# Mutating an antibody Fv against the Toprim domain of AF_0905

The target was the Toprim domain of UPF0292 protein AF_0905 from Archaeoglobus fulgidus.

Target sequence: GWVVVVEGKKDVRSLRAIGVSGEIVVFTGYASTADTLKDRKVIILTDSDAKGMEIEKGLVEALKTYGKIPDVEIKRKI

Starting Fv, numbered sequentially along each chain: VH: EVQLVESGGGLVQPGGSLRLSCAASGFTIKRAAMHWVRQAPGKGLEWVASIESIANFTSYADSVKGRFTISADTSKNTAYLQMNSLRAEDTAVYYCARDKDYRFDYWGQGTLVTVSS VL: DIQMTQSPSSLSASVGDRVTITCRASQSDNDFLAWYQQKPGKAPKLLIYSVSTLQSGVPSRFSGSRSGTDFTLTISSLQPEDFATYYCQQYDFTRWTFGQGTKVEIK

The predicted pose of the binder on its target:
């Protein structure tokens, strides 16, 4: 199933509060997070501010090393 | 077995330059976050710079921005810290560390940089 | 910028004592906090990450906890090998910040 990536534990609580039941992973660095997710389907839901977009860009780049293309568009709809 | 070995420290005059190396073994530096952390004699730890090669990401402490450059040569499995415009307050033991999940779980033994006239 | 205030700067304790070291951070919603032990002439050693998670191979007498912006390292029963300097460390999405350190000395 899909794994959602967020910036912090408060984001995990927020997503659970609105009924997200799947696996959620907190971003802990580009290499570490990409390694955790290398065999998974990934949705990136970092914040829409400059830092969150920087994280999204870097994580997309890191996941390409493993041949993965994460979903970055769901963030725009939520 | 993970190991980090720093080298390149020494005595240098103010305004001078020095390049530190951190040779890594037991893991692939391209797939890790690497950091430089320094400790002035008798003082605490101060983060200096970070690199994550997999994402082309670098970051620096304000005290070194514009003077220090962190880089990595993934073919040699080695990280570097180029230090320019050195000042007396840069005198410290410089450690490299590997980061996994925001934890610096392996550290080198450090290399001493002394900036003195 | 996270400002980290670590206290006390030093303490003396006996083997078997319960020891508590505190770091106060300027930012309350961040769980990216770790604790390190450093002995003279040696590199730091990771003890605890993510506030309360014990690093592999670290004795269970070490624990971490949080109350608001106050983060605490506890050594439940001090052992001879625990005499060292302890540092907290936090990441604020921009920079890494260490506390000033707490030196634990044998009484």
């Amino acid at each position: 199933g899909w794994v959602v990536v967020v910036e912090g534990k408060k984001d995990v609580r927020s997503l659970r509060a609105i009924g997200v039941s799947g696996e959620i992973v907190v971003f802990t660095g580009y290499a570490s997070t990409a390694d955790t997710l290398k065999d998974r389907k990934v949705i990136i839901l970092t914040d829409s501010d400059a830092k969150g977009m920087e994280i999204e860009k870097g994580l997309v780049e890191a996941l390409k090393t493993y041949g993965k293309i994460p979903d970055v568009e769901i963030k725009r709809k939520i | 077995e993970v190991q980090l070995v720093e080298s390149g420290g020494g005595l240098v005059q103010p305004g001078g330059s020095l390049r530190l190396s951190c040779a890594a073994s037991g893991f692939t530096i391209k797939r890790a976050a690497m950091h430089w952390v320094r400790q002035a004699p008798g003082k605490g730890l101060e983060w200096v710079a970070s690199i994550e090669s997999i994402a082309n990401f670098t970051s620096y402490a304000d005290s070194v921005k514009g003077r220090f450059t962190i880089s990595a040569d993934t073919s040699k499995n080695t990280a570097y810290l180029q230090m320019n415009s050195l000042r007396a307050e840069d005198t410290a033991v410089y450690y490299c560390a590997r980061d996994k999940d925001y934890r610096f779980d392996y550290w080198g033994q450090g290399t001493l940089v002394t900036v003195s006239s | 910028d996270i400002q980290m205030t670590q206290s006390p700067s030093s303490l003396s304790a006996s083997v078997g004592d319960r020891v508590t070291i505190t770091c106060r951070a300027s930012q309350s919603d961040n769980d990216f906090l770790a604790w390190y032990q450093q002995k003279p002439g040696k590199a730091p050693k990771l003890l605890i990450y993510s506030v309360s998670t014990l690093q592999s191979g670290v004795p269970s007498r070490f624990s971490g906890s949080r109350s608001g912006t106050d983060f605490t390292l506890t050594i439940s029963s001090l052992q001879p090998e625990d005499f060292a300097t302890y540092y907290c460390q936090q990441y604020d999405f921009t920079r890494w910040t260490f506390g000033q350190g707490t030196k634990v000395e044998i009484k």

All structures and binding outcomes here were predicted by computer, not measured in an assay.

## Step 1: Heavy-chain Arg31Gln and Ile54Leu

Heavy-chain Arg31Gln in CDR-H1 and Ile54Leu in CDR-H2 together greatly underperformed the starting design in silico, so it remained the reference. Arg31 had rested against target Tyr66 and hydrogen-bonded to it, while Ile54 had nestled among target Tyr30, Ala31, Ala62 and Thr65. The variant could not be placed reliably, and either mutation could have been responsible.

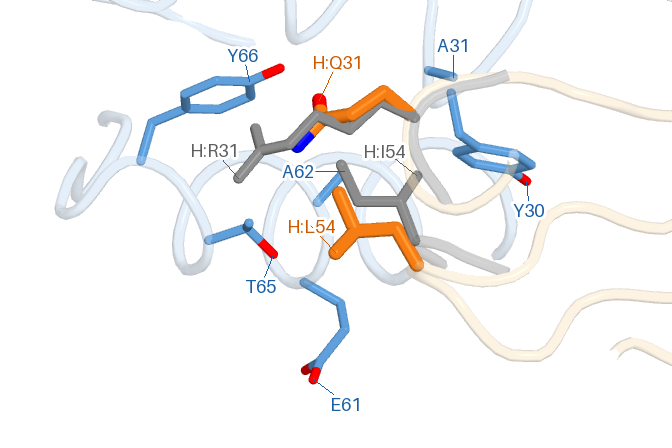
Heavy-chain Arg31Gln and Ile54Leu overlaid on the reference pose, with old side chains gray, new ones orange, and target residues including Tyr30, Thr65 and Tyr66 blue. Throughout, dashed lines are the polar contacts of just the one model drawn; the discussion ignores those that don't recur across predictions.

## Step 2: Heavy-chain Glu52Gln

Heavy-chain Glu52Gln in CDR-H2 was far inferior by the score and was dropped. The glutamate had lain against target Gly29 and Tyr30 and hydrogen-bonded to the backbone of Tyr30 and Ala31. Glutamine gave no dependable binding geometry despite its similar size, suggesting that this stretch of backbone favored a charged carboxylate as its hydrogen-bond acceptor.

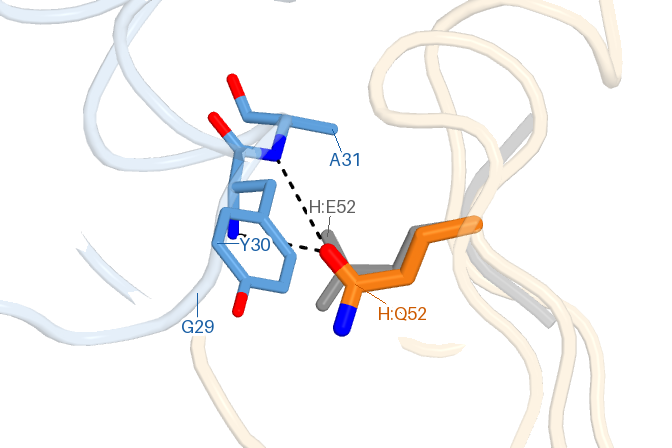
Heavy-chain Glu52Gln beside target Gly29, Tyr30 and Ala31.

## Step 3: Heavy-chain Glu52Phe and Lys100Asn

Pairing heavy-chain Glu52Phe with Lys100Asn in CDR-H3 gave a design that underperformed in silico, and the reference stood. Phenylalanine could not supply the glutamate's hydrogen bonds to the target backbone, whereas Lys100 had only grazed target Ser32. The lost bonds were a plausible cause, but the modelled complex was uncertain and the mutations were not separated.

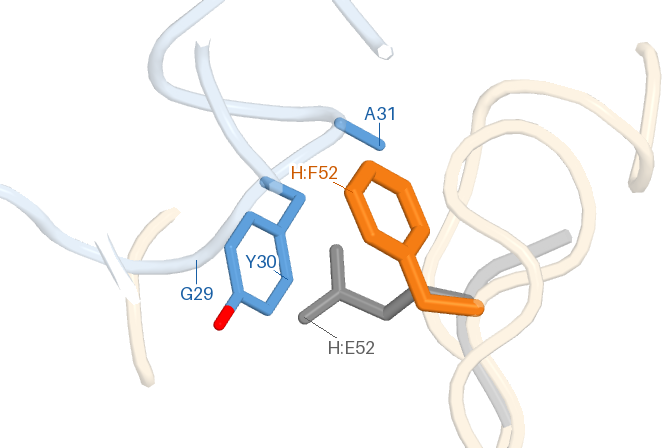
Heavy-chain Glu52Phe overlaid on the reference pose, with target Gly29, Tyr30 and Ala31.

## Step 4: Heavy-chain Asp101Gly

Heavy-chain Asp101Gly in CDR-H3 was about level with the reference by the score and did not replace it. Aspartate had hydrogen-bonded to target Thr28 and, through its backbone, to target Ser32; glycine merely brushed both. Heavy-chain Tyr102 also lost its contact with target Thr28.

Changes elsewhere may have compensated. Heavy-chain Arg31 gained hydrogen bonds to target Thr65, and light-chain Asp29 switched its salt bridge from target Lys10 to Arg13.

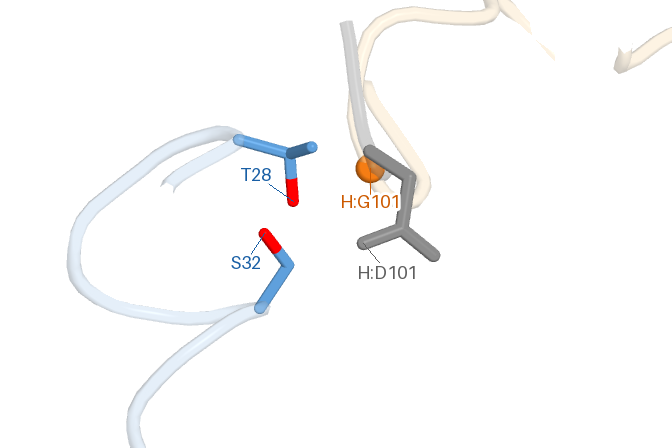
Heavy-chain Asp101Gly beside target Thr28 and Ser32.

## Step 5: Heavy-chain Ile54Leu and Ala55Leu

With heavy-chain Ile54Leu and Ala55Leu in CDR-H2, the design was much inferior by the score and was discarded. Ile54 had fitted between target helices, and Ala55 had sat against target Tyr30 and Gly58. No trustworthy placement emerged for the leucines. Altered branching at 54 or extra bulk at 55 may have spoiled a close fit.

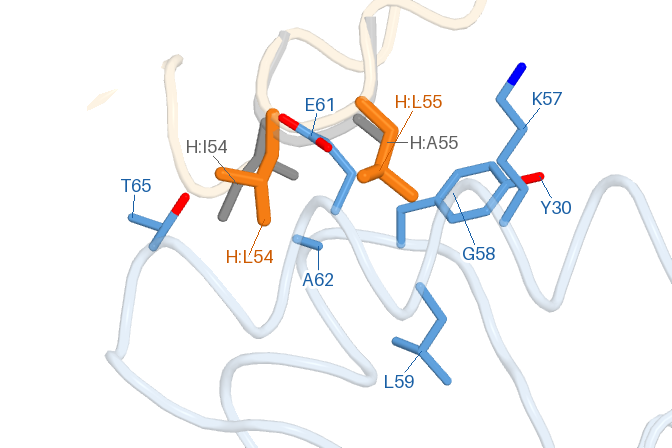
Heavy-chain Ile54Leu and Ala55Leu overlaid on the reference pose, near target Tyr30, Gly58, Ala62 and Thr65.

## Step 6: Heavy-chain Tyr102Pro

Heavy-chain Tyr102Pro in CDR-H3 outperformed the starting design in silico and became the reference. Proline kept the tyrosine's contact with target Thr28. Light-chain Phe32 now reached that threonine too, heavy-chain Ile54 met target Tyr66, and light-chain Asp29 gained a salt bridge to target Arg13.

Hydrogen bonds were lost from heavy-chain Arg31 to target Tyr66 and from heavy-chain Asp101 to target Thr28 and Ser32. The smaller, more rigid proline perhaps let the surrounding loops settle well enough to outweigh those losses.

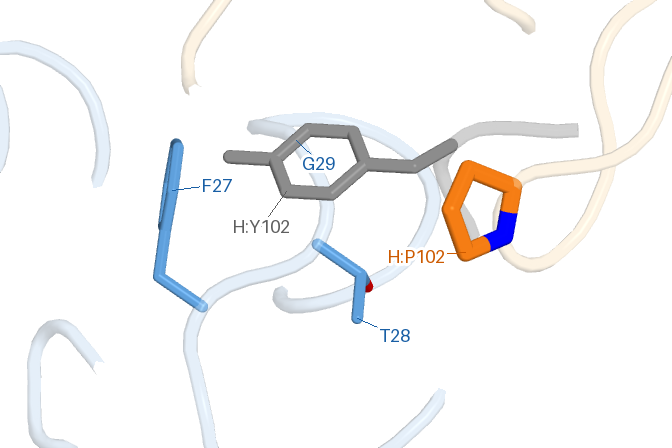
Heavy-chain Tyr102Pro beside target Phe27, Thr28 and Gly29.

## Step 7: Heavy-chain Asp101Gly and light-chain Phe93Tyr

Heavy-chain Asp101Gly combined with light-chain Phe93Tyr in CDR-L3 was superior by the score, and both entered the reference. Phe93 had leaned on target Lys51 and Ile55. Tyrosine retained those contacts, added target Phe27, and hydrogen-bonded to target Tyr30 and Glu54, as its extra hydroxyl allowed.

Heavy-chain residue 101 only skimmed target Thr28 and Ser32, both before and after. Heavy-chain Arg31 gained hydrogen bonds to target Thr65 and Tyr66, while heavy-chain Ile54 lost contact with the latter. The tyrosine offered an attractive explanation, but it was not tested alone.

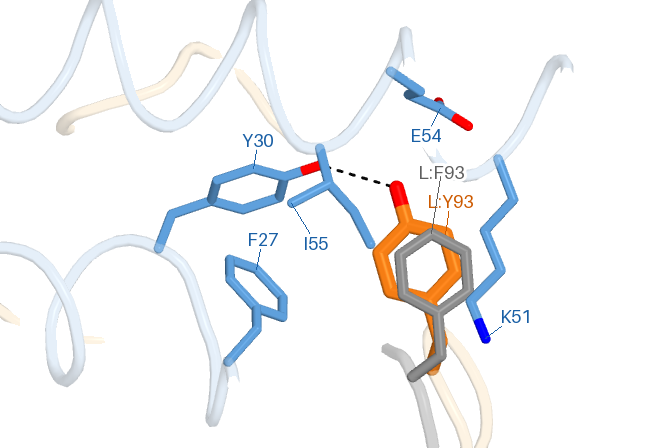
Light-chain Phe93Tyr among target Phe27, Tyr30, Lys51, Glu54 and Ile55.

## Step 8: Heavy-chain Phe57His and light-chain Asp31Thr

Heavy-chain Phe57His in CDR-H2 and light-chain Asp31Thr in CDR-L1 jointly underperformed by a wide margin in silico, and neither was kept. Histidine preserved the ring contact with target Tyr30, but light-chain Tyr93 lost its hydrogen bond to that residue. Threonine gave up the aspartate's salt bridge to target Lys9 and scarcely reached it. Either disturbance could have contributed.

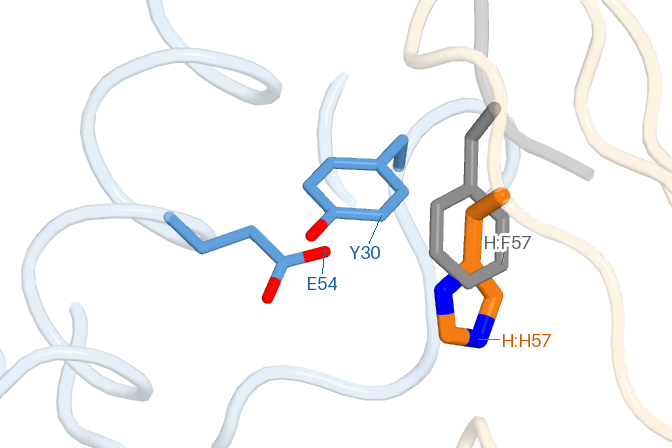
Heavy-chain Phe57His beside target Tyr30 and Glu54.

## Step 9: Heavy-chain Pro102Asn and light-chain Tyr93Glu

The variant carrying heavy-chain Pro102Asn and light-chain Tyr93Glu was far inferior by the score and was set aside. Asparagine traded the proline's packing against target Thr28 for a hydrogen bond to its backbone. Glutamate formed a salt bridge with target Lys51 but lost the tyrosine's broad packing and its hydrogen bonds to target Tyr30 and Glu54. The new polar contacts apparently could not replace what the rings had provided.

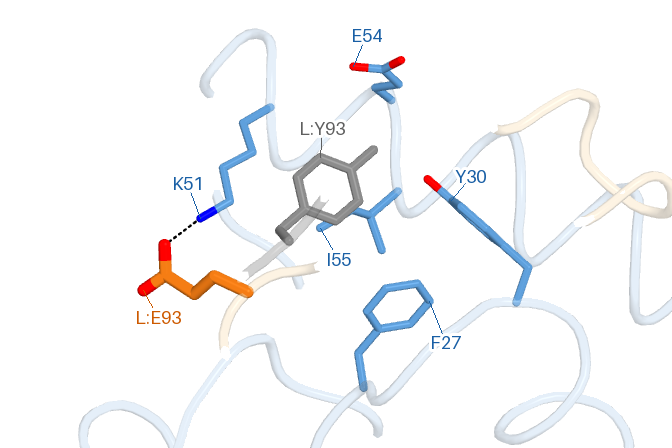
Light-chain Tyr93Glu among target Phe27, Tyr30, Lys51, Glu54 and Ile55.

## Step 10: Heavy-chain Arg31Glu and Glu52Met

In silico, heavy-chain Arg31Glu with Glu52Met severely underperformed, leaving the reference unchanged. The first mutation reversed the charge of a residue that had hydrogen-bonded to target Thr65 and Tyr66. The second removed the carboxylate facing the backbone of target Tyr30 and Ala31. Both losses were plausible causes, though the variant's position was too uncertain to interpret.

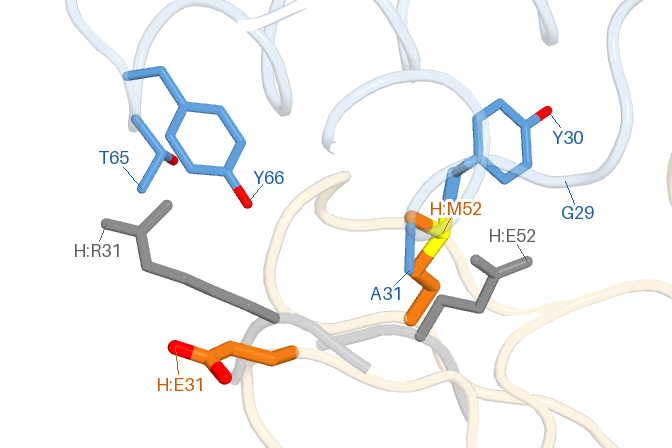
Heavy-chain Arg31Glu and Glu52Met with target Gly29, Tyr30, Ala31, Thr65 and Tyr66.

## Step 11: Heavy-chain Ile54Met

Heavy-chain Ile54Met was inferior by the score, so isoleucine stayed. Methionine still touched target Ala31, Ala62 and Thr65, but exchanged target Tyr30 for Tyr66. Meanwhile, heavy-chain Arg31 lost its hydrogen bonds to target Thr65 and Tyr66. The longer, unbranched side chain may have disturbed the arginine, suggesting that shape mattered here as well as hydrophobicity.

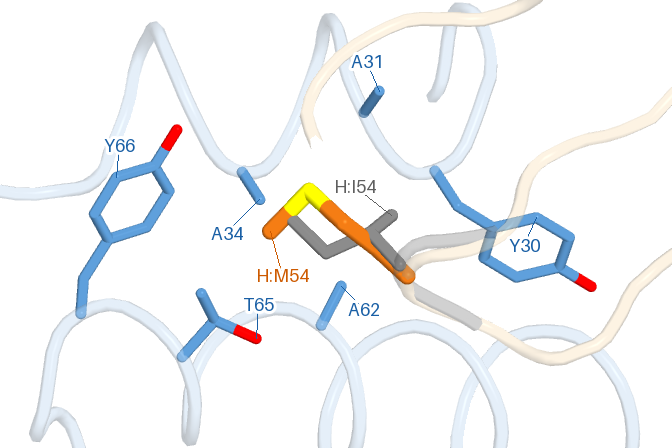
Heavy-chain Ile54Met among target Tyr30, Ala31, Ala62, Thr65 and Tyr66.

## Step 12: Heavy-chain Asn56Asp

Heavy-chain Asn56Asp in CDR-H2 roughly matched the reference in silico and was not adopted. Asparagine had hydrogen-bonded to target Glu61, whereas aspartate, lacking the amide donor, made no lasting target contact. That bond seemed to contribute little, perhaps because water could replace it.

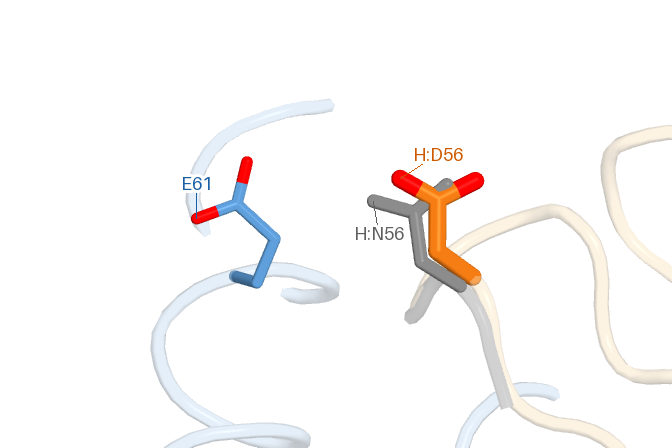
Heavy-chain Asn56Asp beside target Glu61.

## Step 13: Heavy-chain Phe57Lys and light-chain Tyr93Gln

By the score, heavy-chain Phe57Lys plus light-chain Tyr93Gln was greatly inferior, and the reference held. Lysine stayed against target Tyr30 and added a salt bridge to target Glu54. Glutamine touched target Lys51 and Ile55 and hydrogen-bonded to target Glu7 and Lys51, but lost the tyrosine's links to target Phe27, Tyr30 and Glu54. Heavy-chain Arg31 also lost its bonds to target Thr65. Flexible polar side chains appeared to be poor substitutes for this aromatic pair.

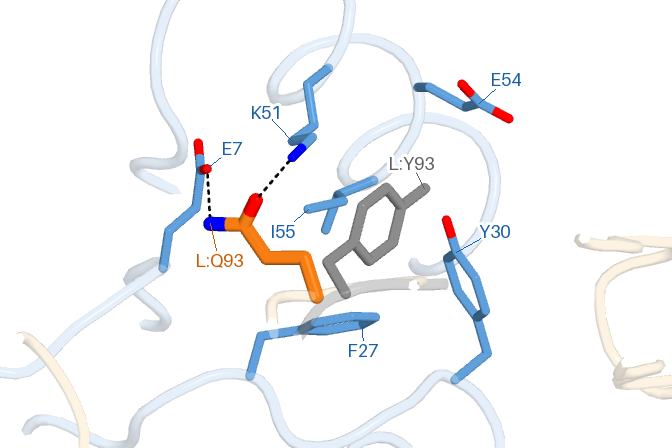
Light-chain Tyr93Gln among target Glu7, Phe27, Tyr30, Lys51, Glu54 and Ile55.

## Step 14: Heavy-chain Pro102Leu and light-chain Tyr91Val

Heavy-chain Pro102Leu and light-chain Tyr91Val in CDR-L3 together underperformed in silico and were dropped. Leucine maintained the contact with target Thr28, while valine lost the tyrosine's faint touch on target Phe27. Heavy-chain Arg31 no longer hydrogen-bonded to target Thr65. A potentially repulsive approach of light-chain Arg66 to target Lys9 also disappeared, but any relief was apparently outweighed.

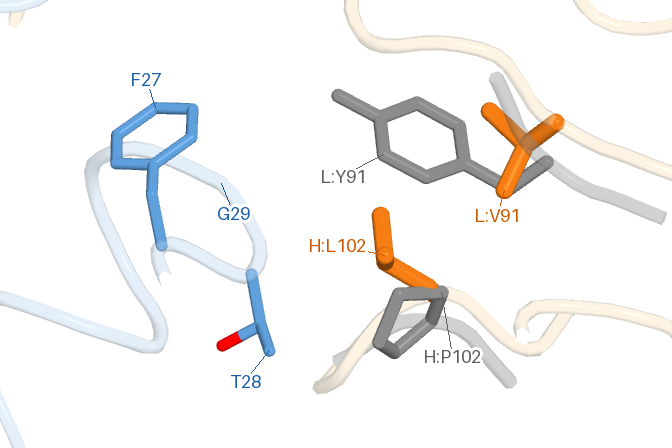
Heavy-chain Pro102Leu and light-chain Tyr91Val near target Phe27, Thr28 and Gly29.

## Step 15: Heavy-chain Phe57Tyr

Heavy-chain Phe57Tyr came out about even by the score, and phenylalanine was retained. Both rings lay against target Tyr30, and tyrosine additionally touched and hydrogen-bonded to target Glu54. The new bond may only have repaid the cost of stripping water from the polar groups.

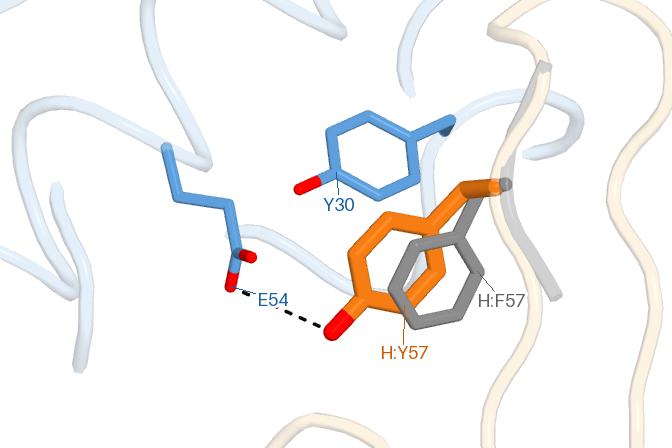
Heavy-chain Phe57Tyr beside target Tyr30 and Glu54.

## Step 16: Light-chain Thr94Pro

Light-chain Thr94Pro in CDR-L3 outperformed the reference in silico and was kept. Neither residue contacted the target persistently, and the only new contact was light-chain Asp29 settling against target Lys10. The contacts therefore explained little, although proline may have stiffened the loop carrying light-chain Tyr93.

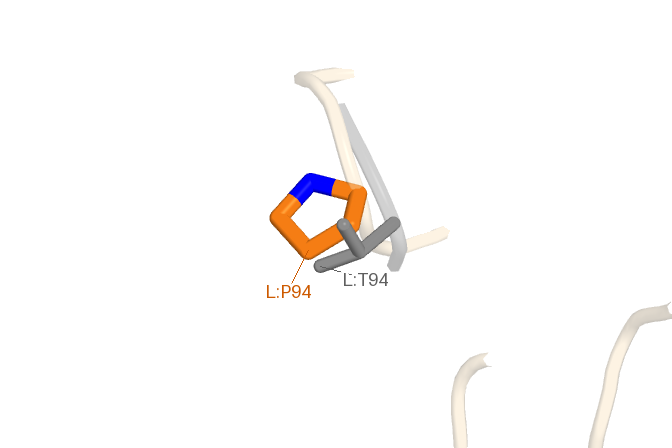
Light-chain Thr94Pro, with no target residue near enough to be drawn.

## The resulting design

The best design came from step 16 and was far superior to the start by the score, with a confidently predicted interface. It carried heavy-chain Asp101Gly and Tyr102Pro and light-chain Phe93Tyr and Thr94Pro.

Final Fv: VH: EVQLVESGGGLVQPGGSLRLSCAASGFTIKRAAMHWVRQAPGKGLEWVASIESIANFTSYADSVKGRFTISADTSKNTAYLQMNSLRAEDTAVYYCARDKGPRFDYWGQGTLVTVSS VL: DIQMTQSPSSLSASVGDRVTITCRASQSDNDFLAWYQQKPGKAPKLLIYSVSTLQSGVPSRFSGSRSGTDFTLTISSLQPEDFATYYCQQYDYPRWTFGQGTKVEIK

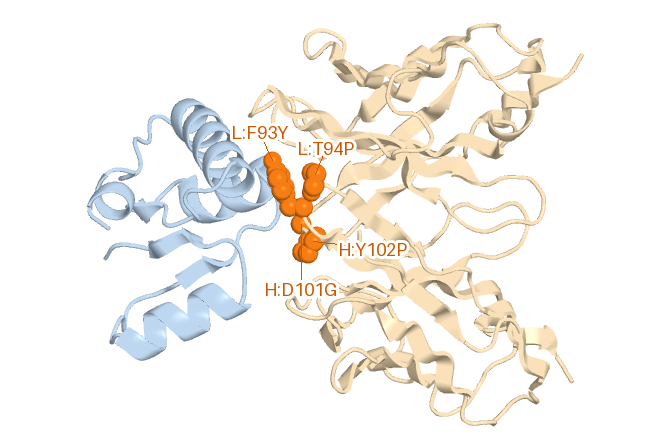
The whole final complex, with the target pale blue, the binder pale orange, and side chains differing from the start as orange spheres.

## What this target wanted from a binder

The predictions favored a close fit around target Tyr30. On the heavy chain, that meant glutamate at 52 for the target backbone, isoleucine at 54, a small alanine at 55, and phenylalanine or tyrosine at 57. Light-chain Tyr93 completed the patch by combining aromatic packing with hydrogen bonds. On the flanks, heavy-chain Arg31 engaged target Thr65 and Tyr66, acidic light-chain Asp29 and Asp31 faced target Lys10 and Lys9, and light-chain Phe32 covered target Val26 and Thr28. Proline was favored at heavy-chain 102 and light-chain 94, possibly for its effect on loop shape.

The predictions argued against replacing heavy-chain Glu52 or Ile54, even with similar residues. On evidence from paired mutations only, they also discouraged enlarging heavy-chain Ala55, removing heavy-chain Arg31 or light-chain Asp31, and trading the rings at heavy-chain 57 and light-chain 93 for flexible polar side chains. An added hydrogen bond or salt bridge did not guarantee better predicted binding, especially where it came at the expense of existing packing.